The starting design is a 94-residue helical minibinder set against a DUF6378 domain-containing protein.

Target sequence, possibly a single domain of the protein: MPTTTEKLLADVVSTIHERGAVYGHPYYNHKRISELWSAYLNHPVTASQVALCMALVKVSRLSESPNHEDSIKDGLAYLSIYKSVLDAEMDTAFTWGAD

Starting binder sequence: GRREIRRELRRLERRAARLNDASDRVIGGDPDAYEDVKDAFVRVYNQGAVVFFAAKKAGFDDPEDDPDVAYFYALLKETYNNAREAQEVYKAAQ

Folding the sequences together gives this model.
């Protein structure tokens, strides 16, 4: 039998797969947000940092509602998205200036 | 302005030195150092964004217009080339 943790992670995977099928790779959305945030803050925010900040928003929700399952799932999803967006950023940076 | 660009370049230099040290260790035959290369690369990338943003705020985003911007791009190019070499060495050792 899957544990509670395994069931939660499976739900997160299903959610990410469904969103990917509808919205595509999260990099482009997070890149757009990062450009807007950077302009507003007058300080650079990278696309992967957007995802990390969104995970923090979900963690903050738990201080008000400690067992709010949607916030737990969203927090896990944003940390996974953070890794995916970071990899896309690094792949792009890794090809810049190649001889 | 220029004071901010130079401050952030000094921070970039320190991060680039760490990335170069880790890259050199991988190239020299220590594949365990590749985890350090990956971490240091992200730190250089993030600080590079800070330098680039400082330069844009000051109106200097073209290396032909500003020697500090030219240095910034040269530092990134050299550092990234070294990291790419380390990655190739690491992959060949797997």

Every structure and outcome described here comes from computation, and none has been measured.

The binder meets the target with its second and third helices. On helix 2, F41, V42 and Y45 cover a helical target patch formed by L86, E89, M90, A93 and F94, while V50 and F53 rest on the target loop around P44. On helix 3, Y73, L76, K77 and Y80 gather around target W96, and R84 and Q87 lie against target F94.

## Design 1: L76T

The helix 3 mutation L76T is predicted to boost binding greatly and is carried forward. The smaller, more polar threonine touches target W96 just as leucine does, but nearby contacts shift. Binder F41 reaches target E89, binder K77 meets target G97, and binder N81 hydrogen bonds to the G97 backbone. Binder Y45 leaves target M90, and binder R84 loses its hydrogen bond to the W96 backbone. Threonine may let the binder settle more favorably against this end of the target.

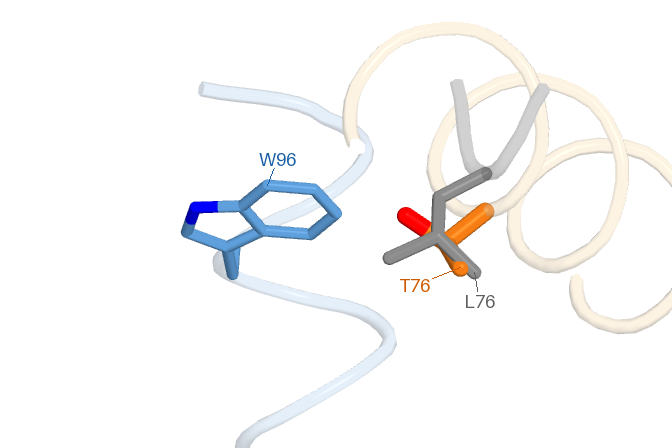
L76T beside target W96, with the old side chain in gray, the new one in orange and the target in blue. Throughout, dashed lines are the polar contacts of just the one model drawn; the text counts only contacts that most of the models share.

## Design 2: F53V and N81F

Combining F53V with N81F ranks far worse than the best design so far. Before the change, binder F53 spans target S38, N42, H43 and P44, and binder N81 bonds to the backbone of target G97. The variant cannot be placed reliably. Valine has less reach and a phenylalanine side chain cannot make that hydrogen bond, so either mutation could be responsible.

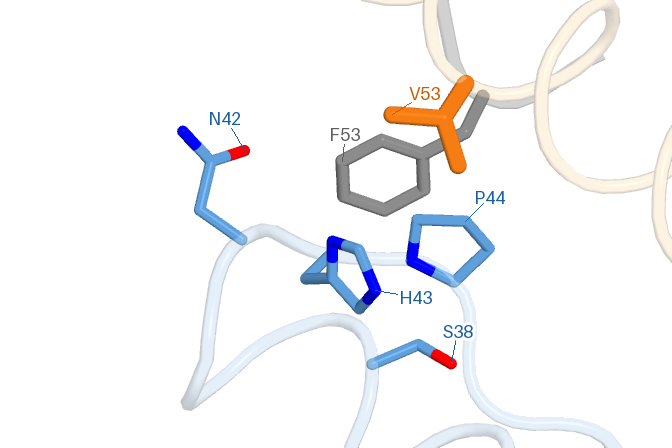
F53V with target S38, N42, H43 and P44.

## Design 3: T76V

Predicted affinity falls sharply with T76V. Valine still touches target W96, but the interface drifts back toward its starting arrangement: binder V42 and Y45 return to target M90, binder R84 regains its bond to the W96 backbone, and the contacts with target G97 disappear. Because valine and threonine have nearly the same shape, the advantage of threonine probably lies in its hydroxyl group more than its small size.

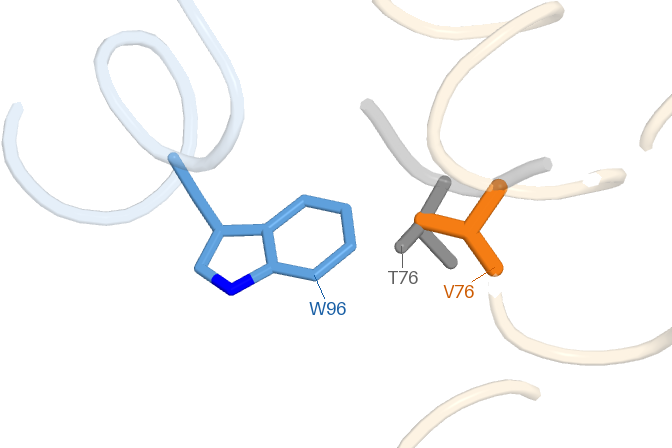
T76V next to target W96.

## Design 4: F53I

The single mutation F53I ranks worse. Isoleucine keeps target P44 but gives up S38, N42 and H43. Binder A49 gains a contact with P44 and binder K77 a hydrogen bond to the backbone of target W96, without making up the difference. A broad aromatic ring seems to cover this loop better than a branched aliphatic side chain.

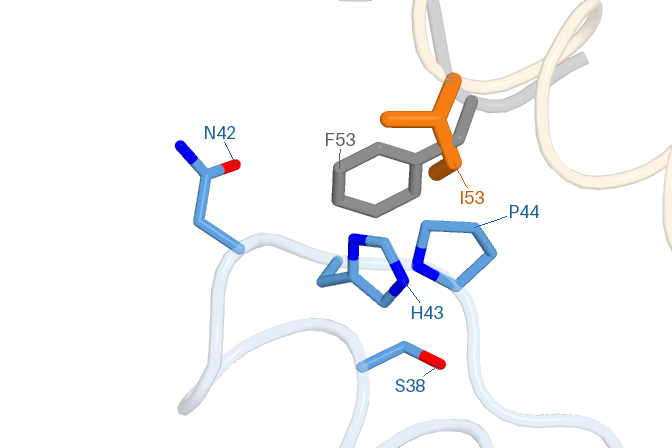
F53I alongside target S38, N42, H43 and P44.

## Design 5: Y45F and K77G

Together, Y45F and K77G are predicted to impair binding severely. In the best design so far, binder Y45 lies against target T46 and E89, and binder K77 against target W96 and G97. The variant has no dependable binding geometry. It lacks both the tyrosine hydroxyl and the entire lysine side chain, and glycine may also loosen helix 3, but this design cannot separate those effects.

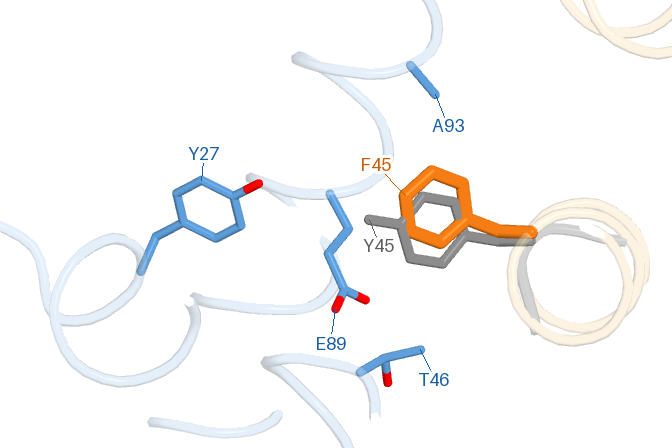
Y45F, with the variant laid onto the earlier design's pose, near target Y27, T46, E89 and A93.

## Design 6: Y45F

Y45F alone ranks far worse than the best design so far. Phenylalanine keeps the contacts with target T46 and E89, so packing does not explain the result. The missing hydroxyl is the only chemical difference, which suggests that a polar tip suits the ring's position beside these polar target residues.

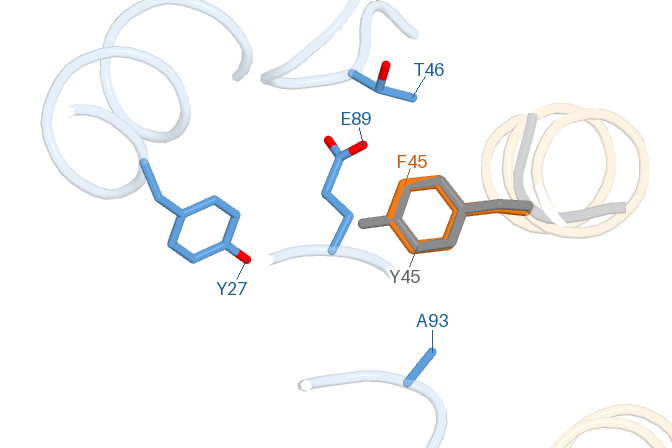
Y45F among target Y27, T46, E89 and A93.

## Design 7: G48L

Introducing G48L into helix 2 is predicted to diminish binding greatly. The glycine has no consistent contact with the target, and the position of the leucine variant is uncertain, so contacts offer no explanation. One possibility is that a bulky side chain crowds the binder's own helices.

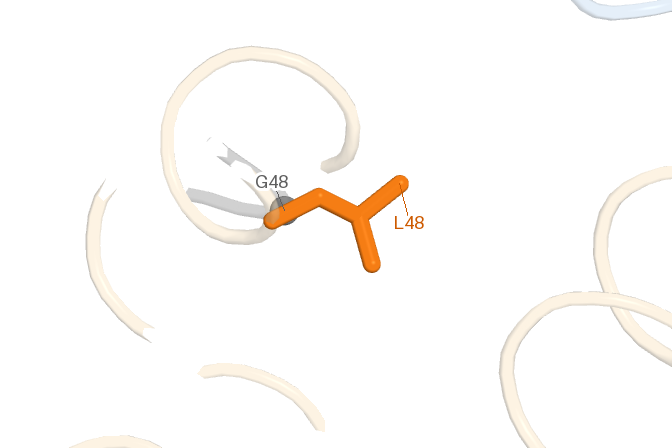
G48L, with no target residue close enough to be drawn.

## Design 8: Y34M and V50Y

With Y34M and V50Y, both on helix 2, predicted affinity falls steeply. Methionine loses the glancing contact that binder Y34 makes with target M90. The new Y50 stays on target P44 and adds a hydrogen bond to target Q49. Elsewhere, binder V42 and Y45 gain M90, while binder F41, Y45 and N81 lose target E89, T46 and G97, respectively. The added bond apparently cannot offset the other changes, and neither mutation can be singled out.

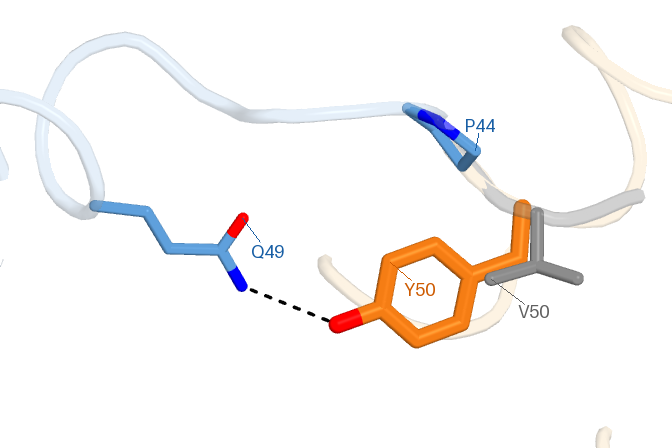
V50Y with target P44 and Q49.

## Design 9: F41Q and N81L

The pair F41Q and N81L ranks far worse. Binder F41 ordinarily stretches across target E89, M90, A93 and F94, and binder N81 bonds to the backbone of target G97. No trustworthy arrangement emerges for the variant. Glutamine brings a polar amide to a largely hydrophobic patch, while leucine removes an amide from a hydrogen bond, and both are plausible costs.

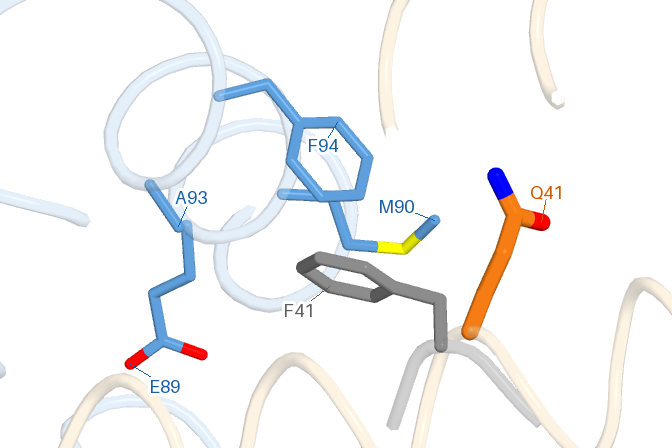
F41Q facing target E89, M90, A93 and F94.

## Design 10: Y80R

Y80R is predicted to impair binding heavily. The tyrosine on helix 3 sits against target A93, F94 and W96, whereas the arginine variant finds no well-defined placement. A flexible, charged side chain is probably a poor substitute for a ring among these nonpolar and aromatic residues.

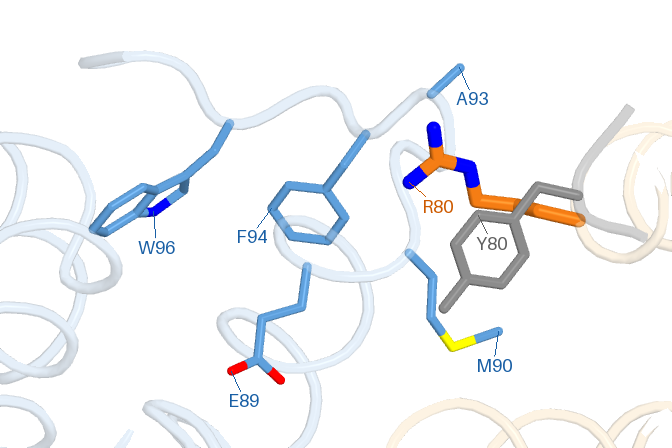
Y80R near target E89, M90, A93, F94 and W96.

## Design 11: F41L and Y45N

Making F41L and Y45N together causes a large fall in predicted affinity. The original helix 2 rings jointly cover target T46, E89, M90, A93 and F94, and the contacts of their replacements cannot be assigned with confidence. Both new side chains are smaller and nonaromatic, so reduced coverage is a likely cause, although the share of each is unknown.

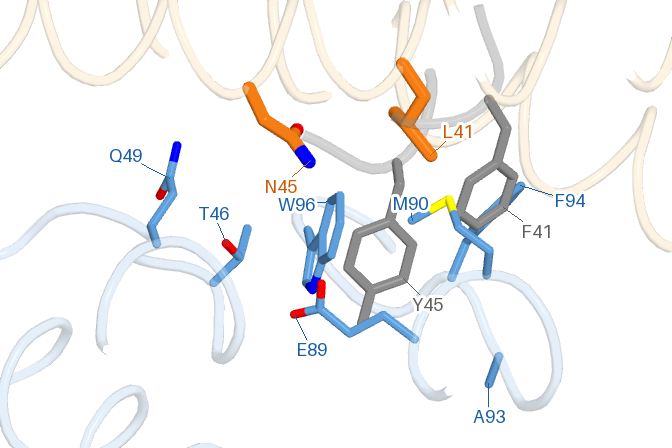
F41L and Y45N with target T46, Q49, E89, M90, A93, F94 and W96.

## Design 12: K57H and Q87R

K57H with Q87R is predicted to improve binding, and both mutations join L76T in the best design so far. On helix 2, histidine only grazes target N42, as lysine does. On helix 3, arginine keeps the glutamine's contact with target F94 and adds a salt bridge to target D91. That charge pairing is an appealing explanation, but neither mutation is tested alone.

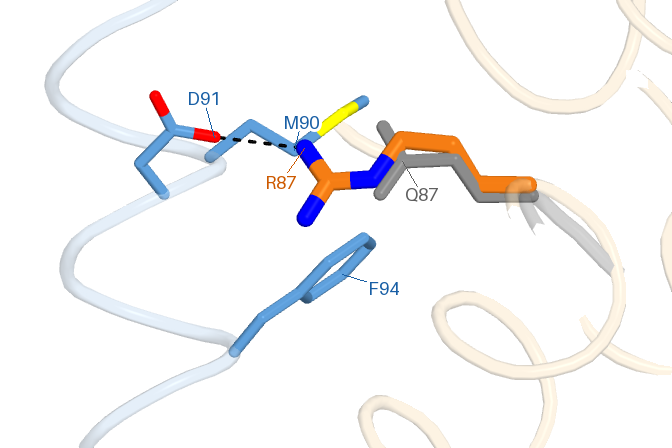
Q87R beside target M90, D91 and F94.

## Design 13: Y34S

Y34S ranks far worse than the updated design. Binder Y34 only brushes target M90, yet the serine variant cannot be positioned reliably. So light a contact does not readily account for the outcome. The ring may instead support the binder's own structure at the edge of the interface.

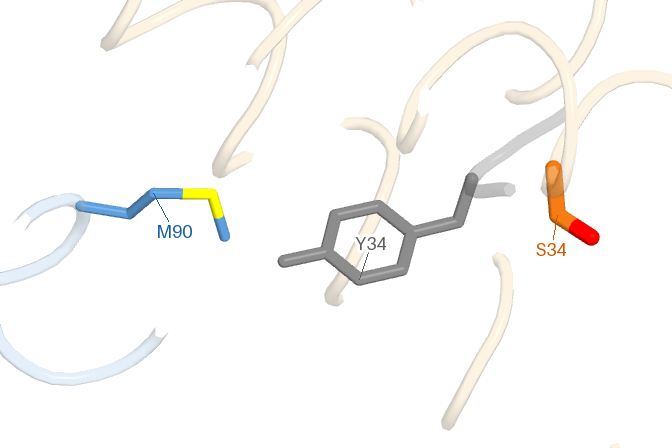
Y34S near target M90.

## Design 14: A83L

The mutation A83L is predicted to diminish binding sharply. The alanine on helix 3 lies against target F94, and with leucine the geometry of the complex becomes uncertain. A methyl group probably fills the available space, leaving a larger side chain to collide with the target ring.

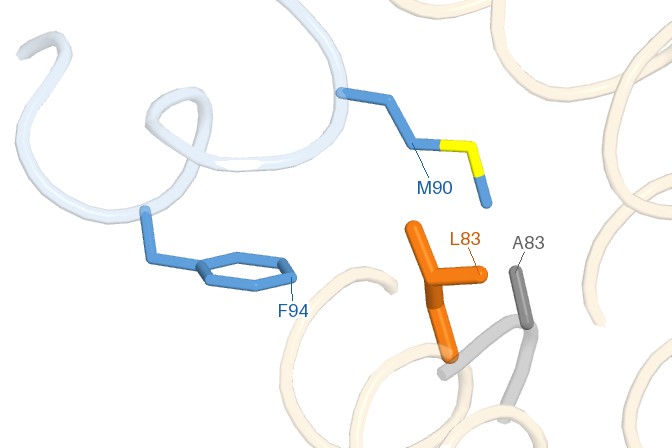
A83L with target M90 and F94.

## Design 15: R84M

Predicted affinity falls a long way with R84M. Binder R84 rests on target F94, while the methionine variant yields no reliable contacts to compare. Methionine is also long and flexible, so the loss may reflect a need for arginine's charged, polar end near the target's acidic terminus.

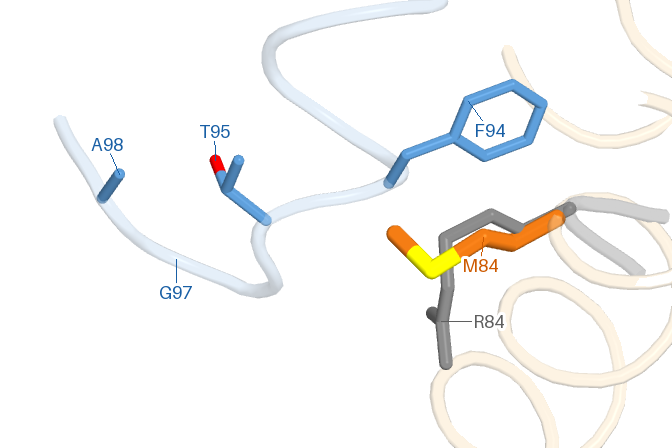
R84M alongside target F94, T95, G97 and A98.

## Design 16: V50M

V50M ranks about the same as the best design so far and is not kept. Methionine touches target P44 as valine does, and binder A49 gains a contact with the same proline. This loop site appears to accept either aliphatic side chain, with no evident reward for extra length.

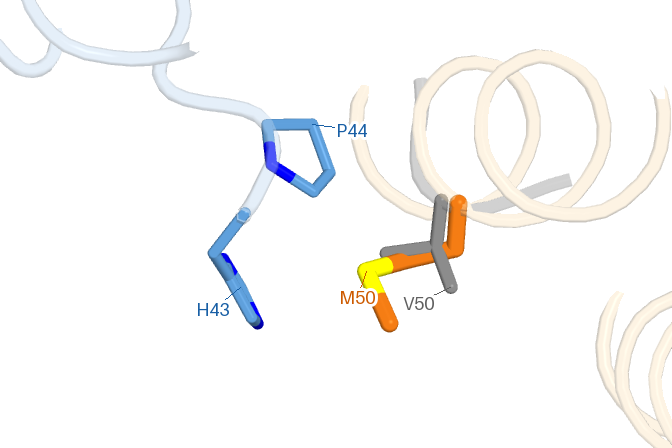
V50M next to target H43 and P44.

## Design 17: R87W

R87W is predicted to impair binding greatly. Binder R87 both lies against target F94 and pairs with target D91, and the tryptophan variant has no convincing placement. Tryptophan cannot form the salt bridge, and its rigid bulk may fit poorly where the slimmer glutamine and arginine are accommodated.

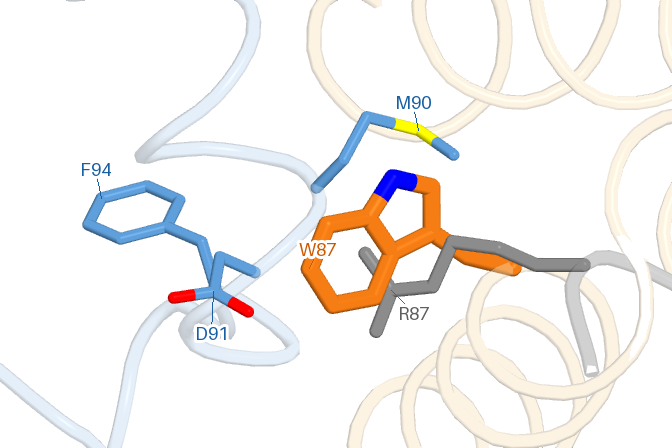
R87W facing target M90, D91 and F94.

## Design 18: T76M

With T76M, the design ranks far worse. Threonine contacts target W96, but where the methionine variant sits is unclear. Like leucine and valine, methionine is nonpolar and lacks a hydroxyl, which is consistent with a preference for a compact, polar residue at this position.

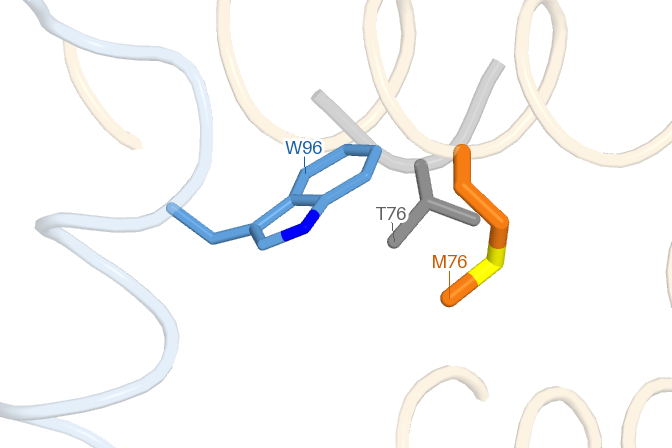
T76M beside target W96.

## The final design and what the target favors

The best design overall is design 12, which carries K57H, L76T and Q87R. It ranks far better than the starting design, and its interface is predicted with confidence.

Final binder sequence: GRREIRRELRRLERRAARLNDASDRVIGGDPDAYEDVKDAFVRVYNQGAVVFFAAKHAGFDDPEDDPDVAYFYALTKETYNNAREAREVYKAAQ

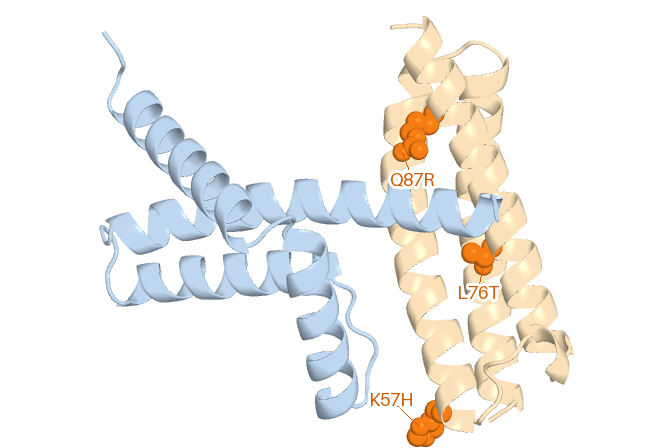
The whole final complex, with the target in pale blue, the binder in pale orange and the side chains that differ from the start as orange spheres.

The predictions favor a binder whose aromatic side chains carry the interface: F41 over target M90, A93 and F94, Y80 against target A93, F94 and W96, and F53 across the target loop from N42 to P44. Binder position 45 favors tyrosine, hydroxyl included, beside target T46 and E89. Position 50 accepts valine or methionine on target P44. Binder V42 and Y73 also contact the target, but no alternatives are tested.

Along binder helix 3, the predictions favor threonine at 76 beside target W96, a small alanine at 83 against target F94, and arginine at 84. Arginine at 87 complements target D91, although its predicted benefit is seen only together with H57. Binder K77 and N81 engage target G97 and are reasonable to retain, with the caveat that each is changed only alongside another mutation.

The predictions argue against trading the interface rings for smaller or charged side chains, placing leucine, valine or methionine at 76, and adding hydrophobic bulk at 83 or 87. They also discourage treating binder Y34 and G48 as free positions, since mutations there can greatly diminish predicted binding despite little or no direct contact with the target.